# Designing a nanobody against synaptotagmin

Synaptotagmin target: MVVMVEMQVILEVEVQEKLGDICFSLRYVPTAGKLTVVILEAKNLKKMDVGGLSDPYVKIHLMQNGKRLKKKKTTIKKNTLNPYYNESFSFEVPFEQIQKVQVVVTVLDYDKIGKNDAIGKVFVGYNSTGAELRHWSDMLANPRRPIAQWHTLQVEEEVDAMLAVKK

Starting nanobody: QVQLAESGGGLVQPGGSLRLSCSASGGTDDLIKMGWYRQAPGKQRELVASILVFGPIGTNYADSVKGRFTISRDNVEKRVYLEMNNLKPEDTAVYYCNAVDVDNQYWGQGTQVTVSS

Co-folded model of the target and the binder:
């Protein structure tokens, strides 16, 4: 049983296209309704195309019921697959809404004009699972404390499909 | 305000080892990440290693130091260490301690590491 579960997890990681990892912190202050996301760094980002070096930046969307409520973005880091940002972003999310929102983190490559150049994506919050859900739960269980975690980037289309699921 | 103090730099032969230490003092309760950056003359400051300070353990290493350098943290003393083994001339740089909280970054004064025969 345990060996089978460990093998299954290993196989999923090895089959999954390796897009890279992103590290960010979450902090929620319930009395102020303040959700703070710090985009810390990314590593091992997938190189997007021939002839181009990656100039990654990160978009953060606050989402509810399939709607984009707020958008923030980091600065652009030039010519790197291992950017470090350390950039803080705050959102107003009332306590009664914190269980209904999603924070969507998308890593993009700037050097492509007019095309969707997402390197990879993850979300935390409503309807998240696995490590993403654990991070959200840790944030809620530790009010006013920033908690950081590394996340494995996933294919944008797969994440978008999960975000479209109601309930 | 967080203040960082580094120690442990010096001159060492190729293949040798050094241990850097950094202590954090002041308002450290909101620290998220600590780490080490380095800067050689004429080069940009680059990440060497980082470690998350609360929640799940998480480290990041520059490719050039993986397998040779190890970052660790003493949560009680608010201190981080960088164990540097099998040092190479290209590791020569000023090494800076870094700490990040929600609003700010903090930097130490730097400690020189020189790897030369």
């Amino acid at each position: 049983m345990v060996v089978m579960v460990e093998m299954q997890v290993i196989l999923e990681v090895e089959v999954q296209e390796k897009l890279g990892d992103i590290c960010f912190s979450l902090r929620y202050v319930p009395t102020a309704g303040k959700l703070t996301v710090v985009i810390l760094e990314a590593k091992n980002l997938k190189k997007m195309d021939v002839g181009g070096l990656s100039d990654p930046y990160v978009k953060i969307h606050l989402m509810q019921n399939g709607k984009r409520l707020k958008k923030k973005k980091t600065t652009i880091k030039k010519n790197t697959l291992n950017p470090y940002y350390n950039e803080s972003f705050s959102f107003e999310v009332p306590f009664e809404q914190i269980q209904k929102v999603q924070v969507v983190v998308t890593v993009l490559d700037y050097d492509k004009i007019g095309k969707n150049d997402a390197i990879g994506k993850v979300f935390v919050g409503y309807n998240s699972t696995g490590a993403e859900l654990r991070h959200w739960s840790d944030m809620l269980a530790n009010p006013r404390r920033p908690i950081a975690q590394w996340h494995t980037l996933q294919v944008e289309e797969e994440v978008d499909a999960m975000l479209a699921v109601k309930k | 305000q967080v203040q960082l103090a580094e120690s442990g730099g010096g001159l060492v032969q190729p293949g040798g080892s050094l241990r850097l230490s950094c202590s954090a003092s002041g308002g450290t309760d909101d620290l998220i990440k600590m780490g080490w950056y380095r800067q050689a003359p004429g080069k940009q400051r680059e990440l060497v290693a980082s470690i998350l300070v609360f929640g799940p353990i998480g480290t990041n290493y520059a490719d050039s130091v993986k397998g040779r350098f190890t970052i660790s943290r003493d949560n009680v003393e608010k201190r981080v260490y960088l164990e540097m083994n099998n040092l190479k001339p290209e590791d020569t740089a000023v090494y800076y301690c870094n700490a990040v909280d929600v609003d700010n970054q903090y930097w130490g004064q730097g400690t020189q590491v020189t790897v030369s025969s």

The site lies mostly on the target's strands, including Cys23, Ser25, Val38, Leu40, Glu41, Asn86 and Ile147 to Trp150, with loop residues such as Tyr84, Arg145 and Pro146 alongside. The nanobody meets it with its three binding loops, CDR1 to CDR3, and part of its framework. Numbering runs sequentially along each chain, rather than by an antibody scheme.

Every structure here, and every gain, loss or tie, is a computational estimate rather than a measurement. All substitutions are in the nanobody, and each design is built on and compared with the current lead, the best design up to that point.

1. What does Phe54→Met do in CDR2, where the phenylalanine rests against the target's Arg145 and Ile147? It is predicted to improve binding, and this design becomes the current lead. Met54 keeps the Ile147 contact and forms a backbone-to-backbone hydrogen bond with the target's Ala148. The nanobody's Asp30 also gains a salt bridge to Arg145 and a contact with Pro146. A flexible chain may let the loop settle closer than a rigid ring does.

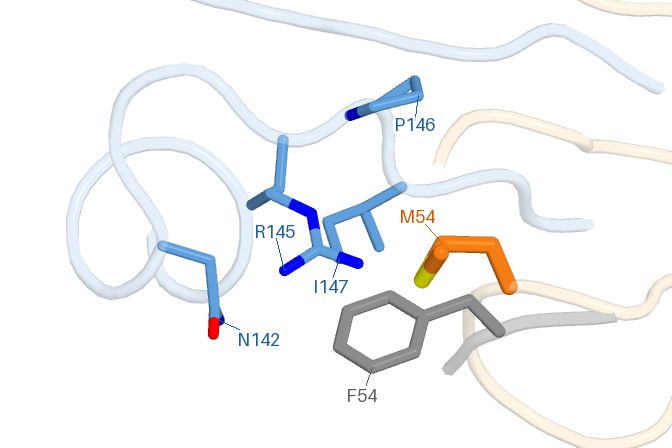
Phe54→Met near target Arg145, Pro146 and Ile147, with the old side chain gray, the new one orange and target residues blue. Each close-up shows one of several predicted models, with close polar atoms joined by dashes; the text goes by what most predictions agree on, which may be fewer bonds.

2. How does Val100→Leu fare in CDR3, where the valine lies against the target's Asn86? Predicted affinity decreases, so valine stays. Leucine still touches Asn86, and the nanobody's Gln105 gains a hydrogen bond to target Tyr84. However, Lys33 loses its hydrogen bond to the target's Asn86, Tyr37 leaves Tyr84, and Val102 leaves Thr36. The longer side chain probably nudges its neighbours out of place.

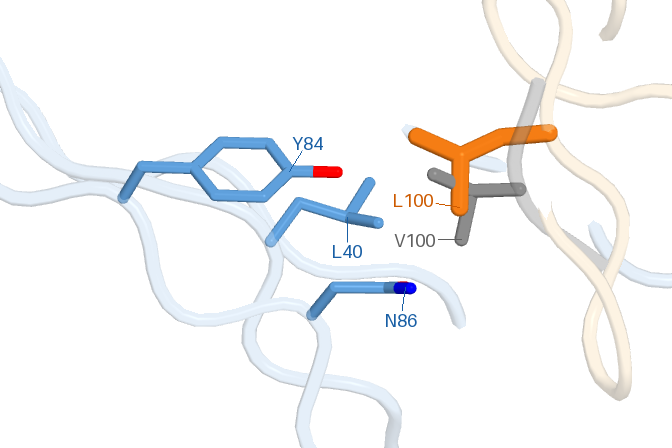
Val100→Leu beside target Leu40, Tyr84 and Asn86.

3. What comes of pairing Leu52→Ile with Gln105→Leu? Leu52 in CDR2 covers the target's Cys23, Ala148, Gln149 and Trp150, while Gln105 in CDR3 touches and hydrogen-bonds to its Asn86. The pair is superior by the score, and both substitutions are carried forward. Ile52 covers the same patch, and Leu105 stays against Asn86 without the hydrogen bond. The contacts offer no clear explanation for the gain, and neither substitution can be credited alone.

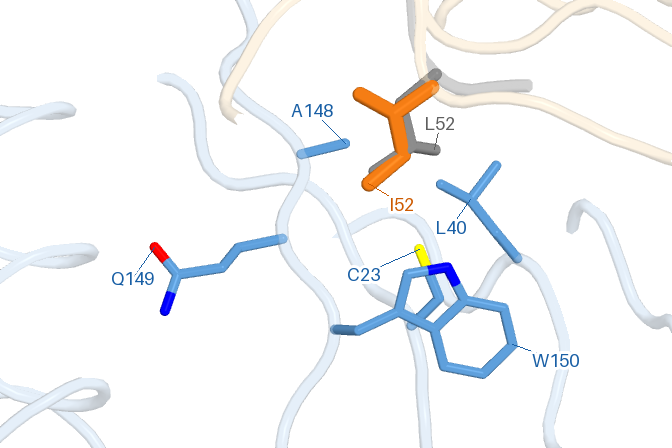
Leu52→Ile among target Cys23, Leu40, Ala148, Gln149 and Trp150.

4. What is the effect of Ile52→Ser, at the residue covering the target's Cys23 and Ala148 to Trp150? It is predicted to be strongly deleterious, and the current lead stands. No reliable bound arrangement emerges, so new contacts cannot be described. Serine is probably too small and polar to cover this largely nonpolar patch.

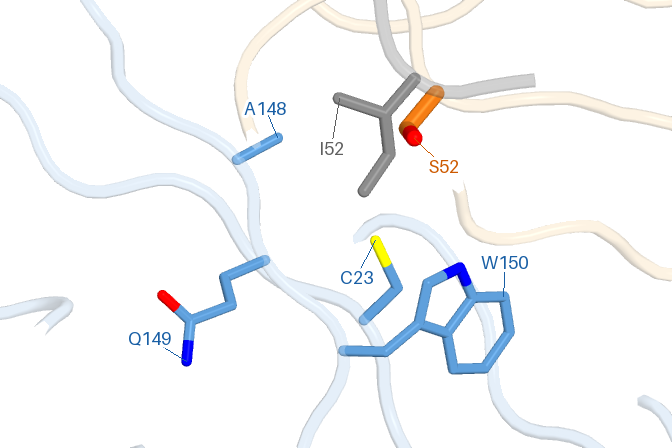
Ile52→Ser with target Cys23, Ala148, Gln149 and Trp150.

5. Does Asp29→Trp matter in CDR1, where the aspartate's backbone hydrogen-bonds to the target's Arg145? The substitution is predicted to be neutral and is not kept. Tryptophan preserves that bond and also lies against Arg145. Because the bond comes from the main chain, it plausibly depends little on the side chain, and the extra contact brings no evident benefit.

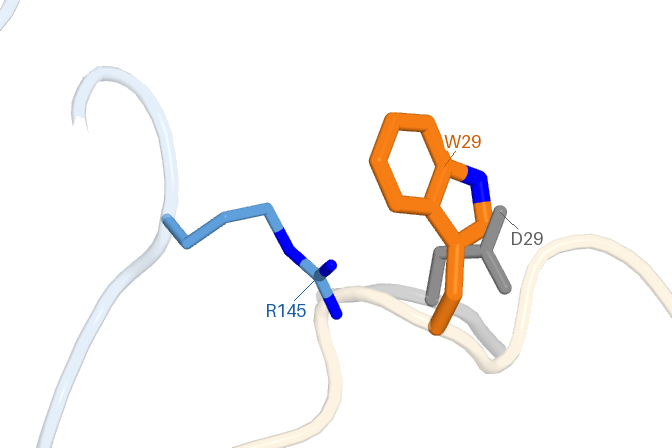
Asp29→Trp next to target Arg145.

6. What happens with Asp29→Tyr and Val100→Tyr, replacing residues that meet the target's Arg145 and Asn86, respectively? This design is inferior by the score and is set aside. Tyr29 keeps the backbone bond and adds packing and another hydrogen bond to Arg145, while Tyr100 reaches the target's Val38 and Leu40 as well as Asn86. The nanobody's Asn60 gains a hydrogen bond to target Tyr84, but Ile32 loses the target's Ser25, Tyr37 loses Tyr84, and Leu105 loses Asn86. Crowding at position 100 would fit the earlier leucine result, although the pairing leaves this unproven.

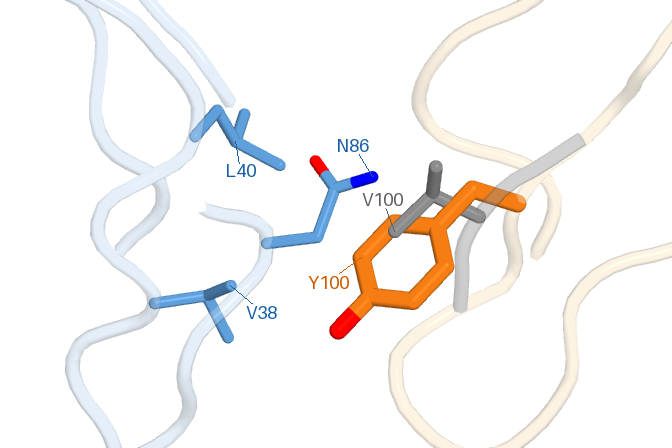
Val100→Tyr beside target Val38, Leu40 and Asn86.

7. How do Ile32→Val and Leu105→Ile compare, given that Ile32 in CDR1 touches the target's Ser25 and Pro146, and Leu105 its Asn86? Predicted affinity is essentially unchanged, and the current lead remains. Val32 holds both contacts and adds target Leu40, while Ile105 still meets Asn86. These similar nonpolar side chains seem able to do the same jobs.

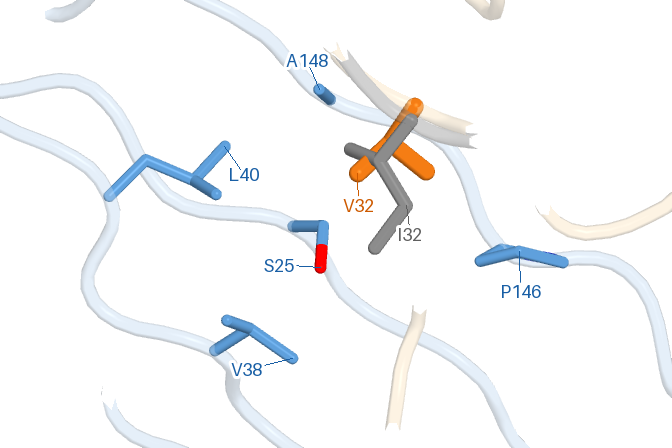
Ile32→Val among target Ser25, Val38, Leu40, Pro146 and Ala148.

8. What follows from Val100→Thr with Leu105→Arg, replacing CDR3 residues that both lie against the target's Asn86? Together they are predicted to impair binding severely, and neither is kept. Both new residues leave Asn86 and hydrogen-bond to the target's Tyr84, with Arg105 also pressing against it. Framework residues Tyr37 and Leu47 lose their packing on Tyr84, and Lys33 loses its bond to Asn86. The new polar contacts appear to displace more useful ones, though the responsibility cannot be divided between the substitutions.

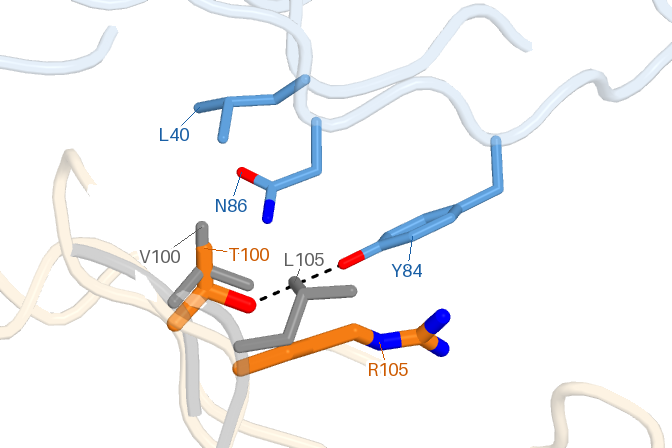
Val100→Thr and Leu105→Arg near target Leu40, Tyr84 and Asn86.

9. Where do Lys33→Val and Gly55→Pro take the design? Lys33 in CDR1 lies on the target's Leu40, forms a salt bridge with Glu41 and hydrogen-bonds to Asn86, while Gly55 in CDR2 only grazes the target's Ile147 and Ala148. Predicted affinity decreases sharply, with no dependable model of the complex, so both are dropped. Valine is short and offers Glu41 no polar partner, and proline restricts a backbone that glycine leaves flexible. Either could account for the loss.

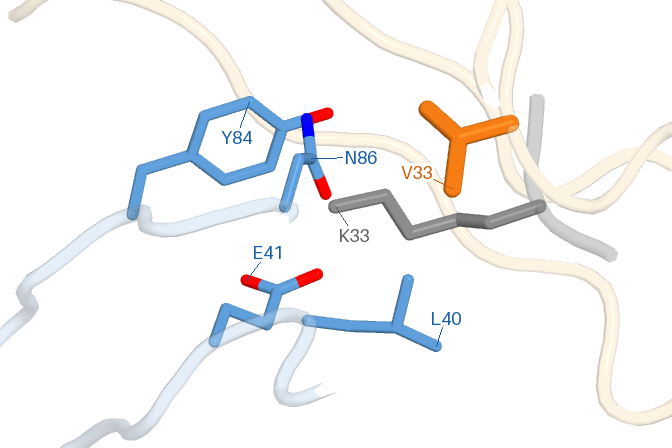
Lys33→Val with target Leu40, Glu41, Tyr84 and Asn86.

10. What about Ile52→Gly with Gly55→Pro, where the isoleucine covers the target's Cys23 and Ala148 to Trp150, and the glycine skims its Ile147 and Ala148? The design is far inferior by the score and is discarded. Its position on the target is too uncertain to give contacts. Removing the side chain at 52 probably leaves the patch uncovered, much as serine might. Proline may add to the damage, but it is not tested alone.

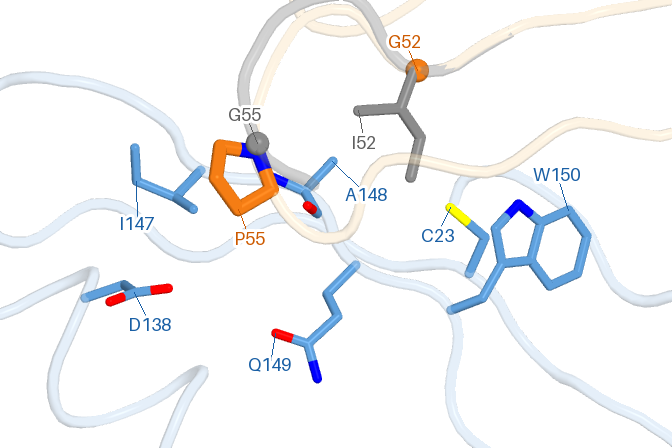
Ile52→Gly and Gly55→Pro laid onto the earlier design's pose, near target Cys23, Ile147, Ala148, Gln149 and Trp150.

11. What does Asp29→Ser change at the residue whose backbone bonds to the target's Arg145? The score barely distinguishes it from the current lead, so aspartate stays. Serine keeps the same hydrogen bond. With both a small and a very large replacement tolerated, this position appears to contribute mainly through its backbone.

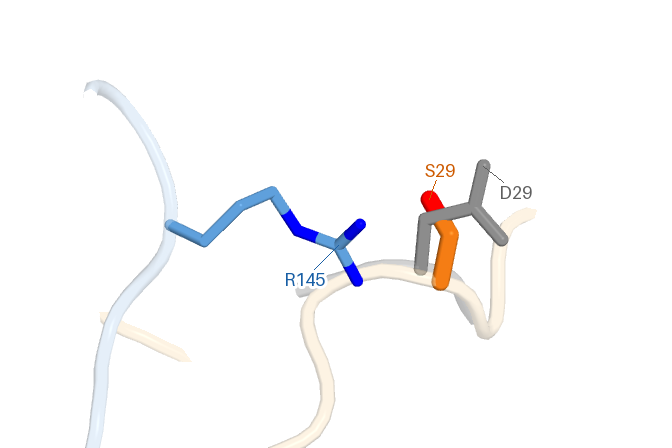
Asp29→Ser next to target Arg145.

12. How does Ile52→Met suit the patch formed by the target's Cys23, Ala148, Gln149 and Trp150? It is predicted to impair binding greatly, and isoleucine is retained. The complex cannot be modelled with confidence. Since methionine is also nonpolar, that property alone seems insufficient, and its long, unbranched chain may fit less well than isoleucine or leucine.

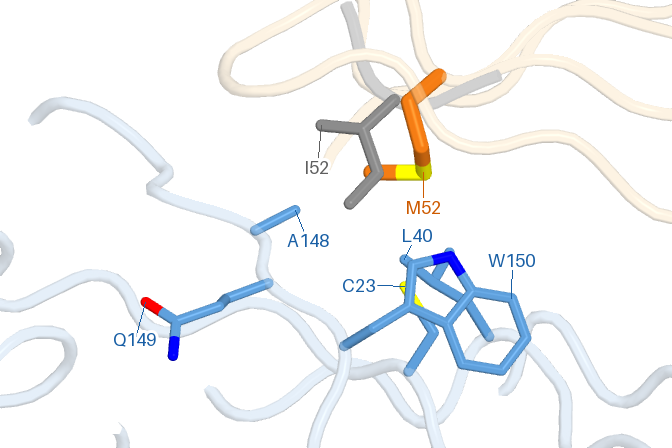
Ile52→Met with target Cys23, Leu40, Ala148, Gln149 and Trp150.

13. What results from Ile52→Thr with Met54→Phe? Ile52 covers the target's Cys23 and Ala148 to Trp150, while Met54 touches its Ile147 and bonds to the Ala148 backbone. The combination is predicted to be neutral and is not adopted. Thr52 touches only Ala148, which the nanobody's Ile32 now also reaches. Phe54 rests on Arg145 and Ile147 without the backbone bond. The contacts do not explain why so little is lost, but threonine branches as isoleucine does and may preserve enough of its shape, at least alongside Phe54.

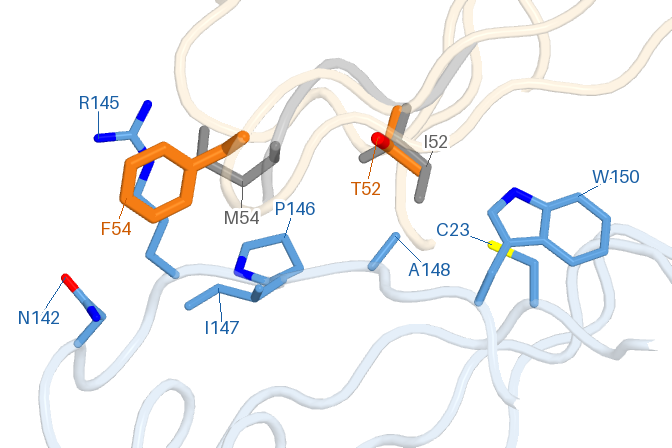
Ile52→Thr and Met54→Phe near target Cys23, Arg145, Ile147, Ala148 and Trp150.

14. How do Asp30→Asn and Gly58→Arg play out? Asp30 in CDR1 forms a salt bridge with the target's Arg145 and touches Pro146, while Gly58 in CDR2 just brushes its Trp150. Predicted affinity holds about level, leaving the current lead in place. Uncharged Asn30 only skims the target's Arg144 to Pro146, and Arg58 settles against Trp150. The nanobody's Ile52 loses Gln149 and Trp150, and Pro56 also loses Gln149. The new packing may offset these losses, or the lost contacts may matter little.

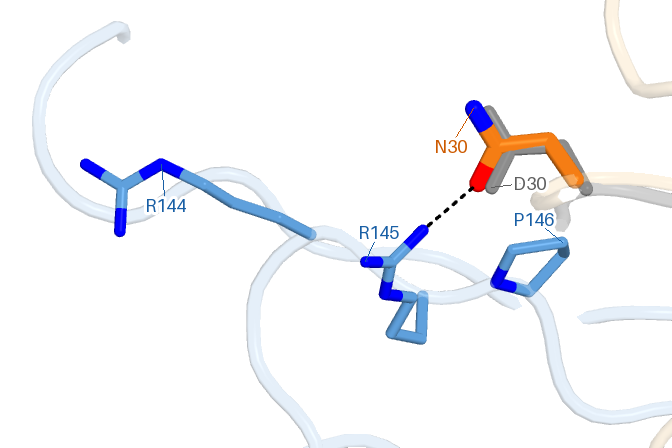
Asp30→Asn near target Arg144, Arg145 and Pro146.

15. What is the effect of Lys33→Tyr with Val53→Leu? Lys33 touches the target's Leu40, forms a salt bridge with Glu41 and hydrogen-bonds to Asn86, while Val53 in CDR2 has no consistent target contact. The pair is predicted to be beneficial and becomes the current lead. Tyr33 lies against Leu40 and Glu41 and hydrogen-bonds to the latter, whereas Leu53 still makes no lasting contact. The nanobody's Ile32 gains target Ala148 and Asn60 packs against Glu41, while Ile52 loses Trp150 and Met54 loses Ile147. Tyrosine's broad ring and hydroxyl plausibly suit a nonpolar residue beside an acidic one, but Leu53 could also contribute by shaping CDR2.

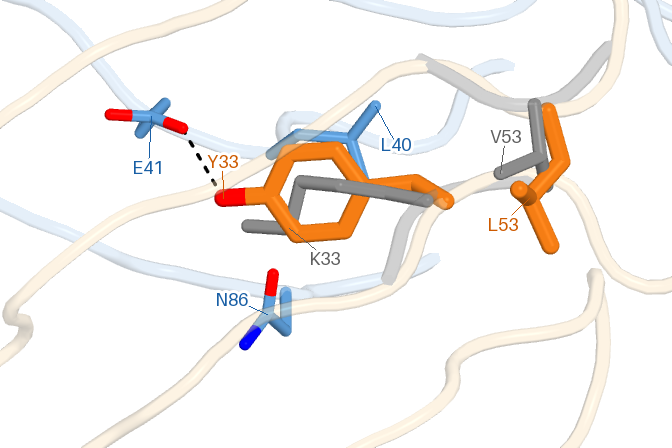
Lys33→Tyr and Val53→Leu, with target Leu40, Glu41 and Asn86.

Design 15 is the best overall, carrying Lys33→Tyr, Leu52→Ile, Val53→Leu, Phe54→Met and Gln105→Leu. It is far superior to the starting nanobody by the score, and its interface is predicted with confidence.

Final nanobody: QVQLAESGGGLVQPGGSLRLSCSASGGTDDLIYMGWYRQAPGKQRELVASIILMGPIGTNYADSVKGRFTISRDNVEKRVYLEMNNLKPEDTAVYYCNAVDVDNLYWGQGTQVTVSS

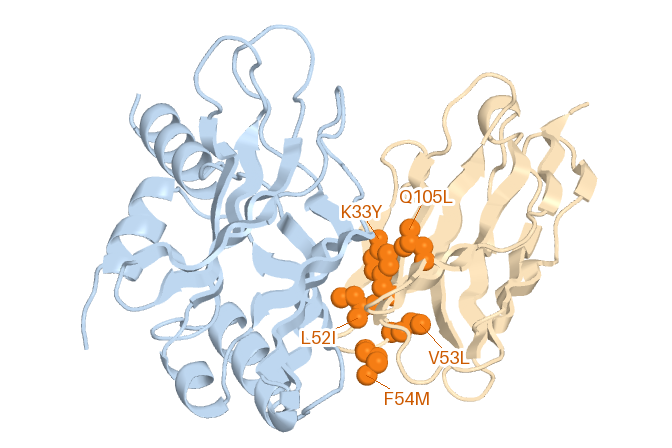
The whole final complex, with the target pale blue, the nanobody pale orange and side chains that differ from the start as orange spheres.

For this target, the predictions favor a compact, branched side chain at nanobody position 52, preferably isoleucine, over the target's Cys23 and Ala148. They favor methionine at 54, with its backbone bonded to Ala148, and tyrosine at 33, alongside Leu53, to cover Leu40 and hydrogen-bond to Glu41. Around the target's Asn86, they favor valine at 100 and leucine or isoleucine at 105. Position 32 accepts isoleucine or valine against Ser25 and Pro146, while position 29 tolerates very different side chains.

The modelled interface also rests on nanobody residues that are never varied. Tyr37, Arg45 and Leu47 meet the target's Tyr84, Ser50 and Asn60 bond to its Glu41, and Val102 lies against its Val38 and Pro146. The predictions argue against serine or methionine at 52, larger residues at 100, and the pairing of Thr100 with Arg105. Gly52, Val33 and Pro55 are also suspect, though each is seen only in combination. Added contacts tend not to pay off when they disturb the framework's packing on the target's Tyr84.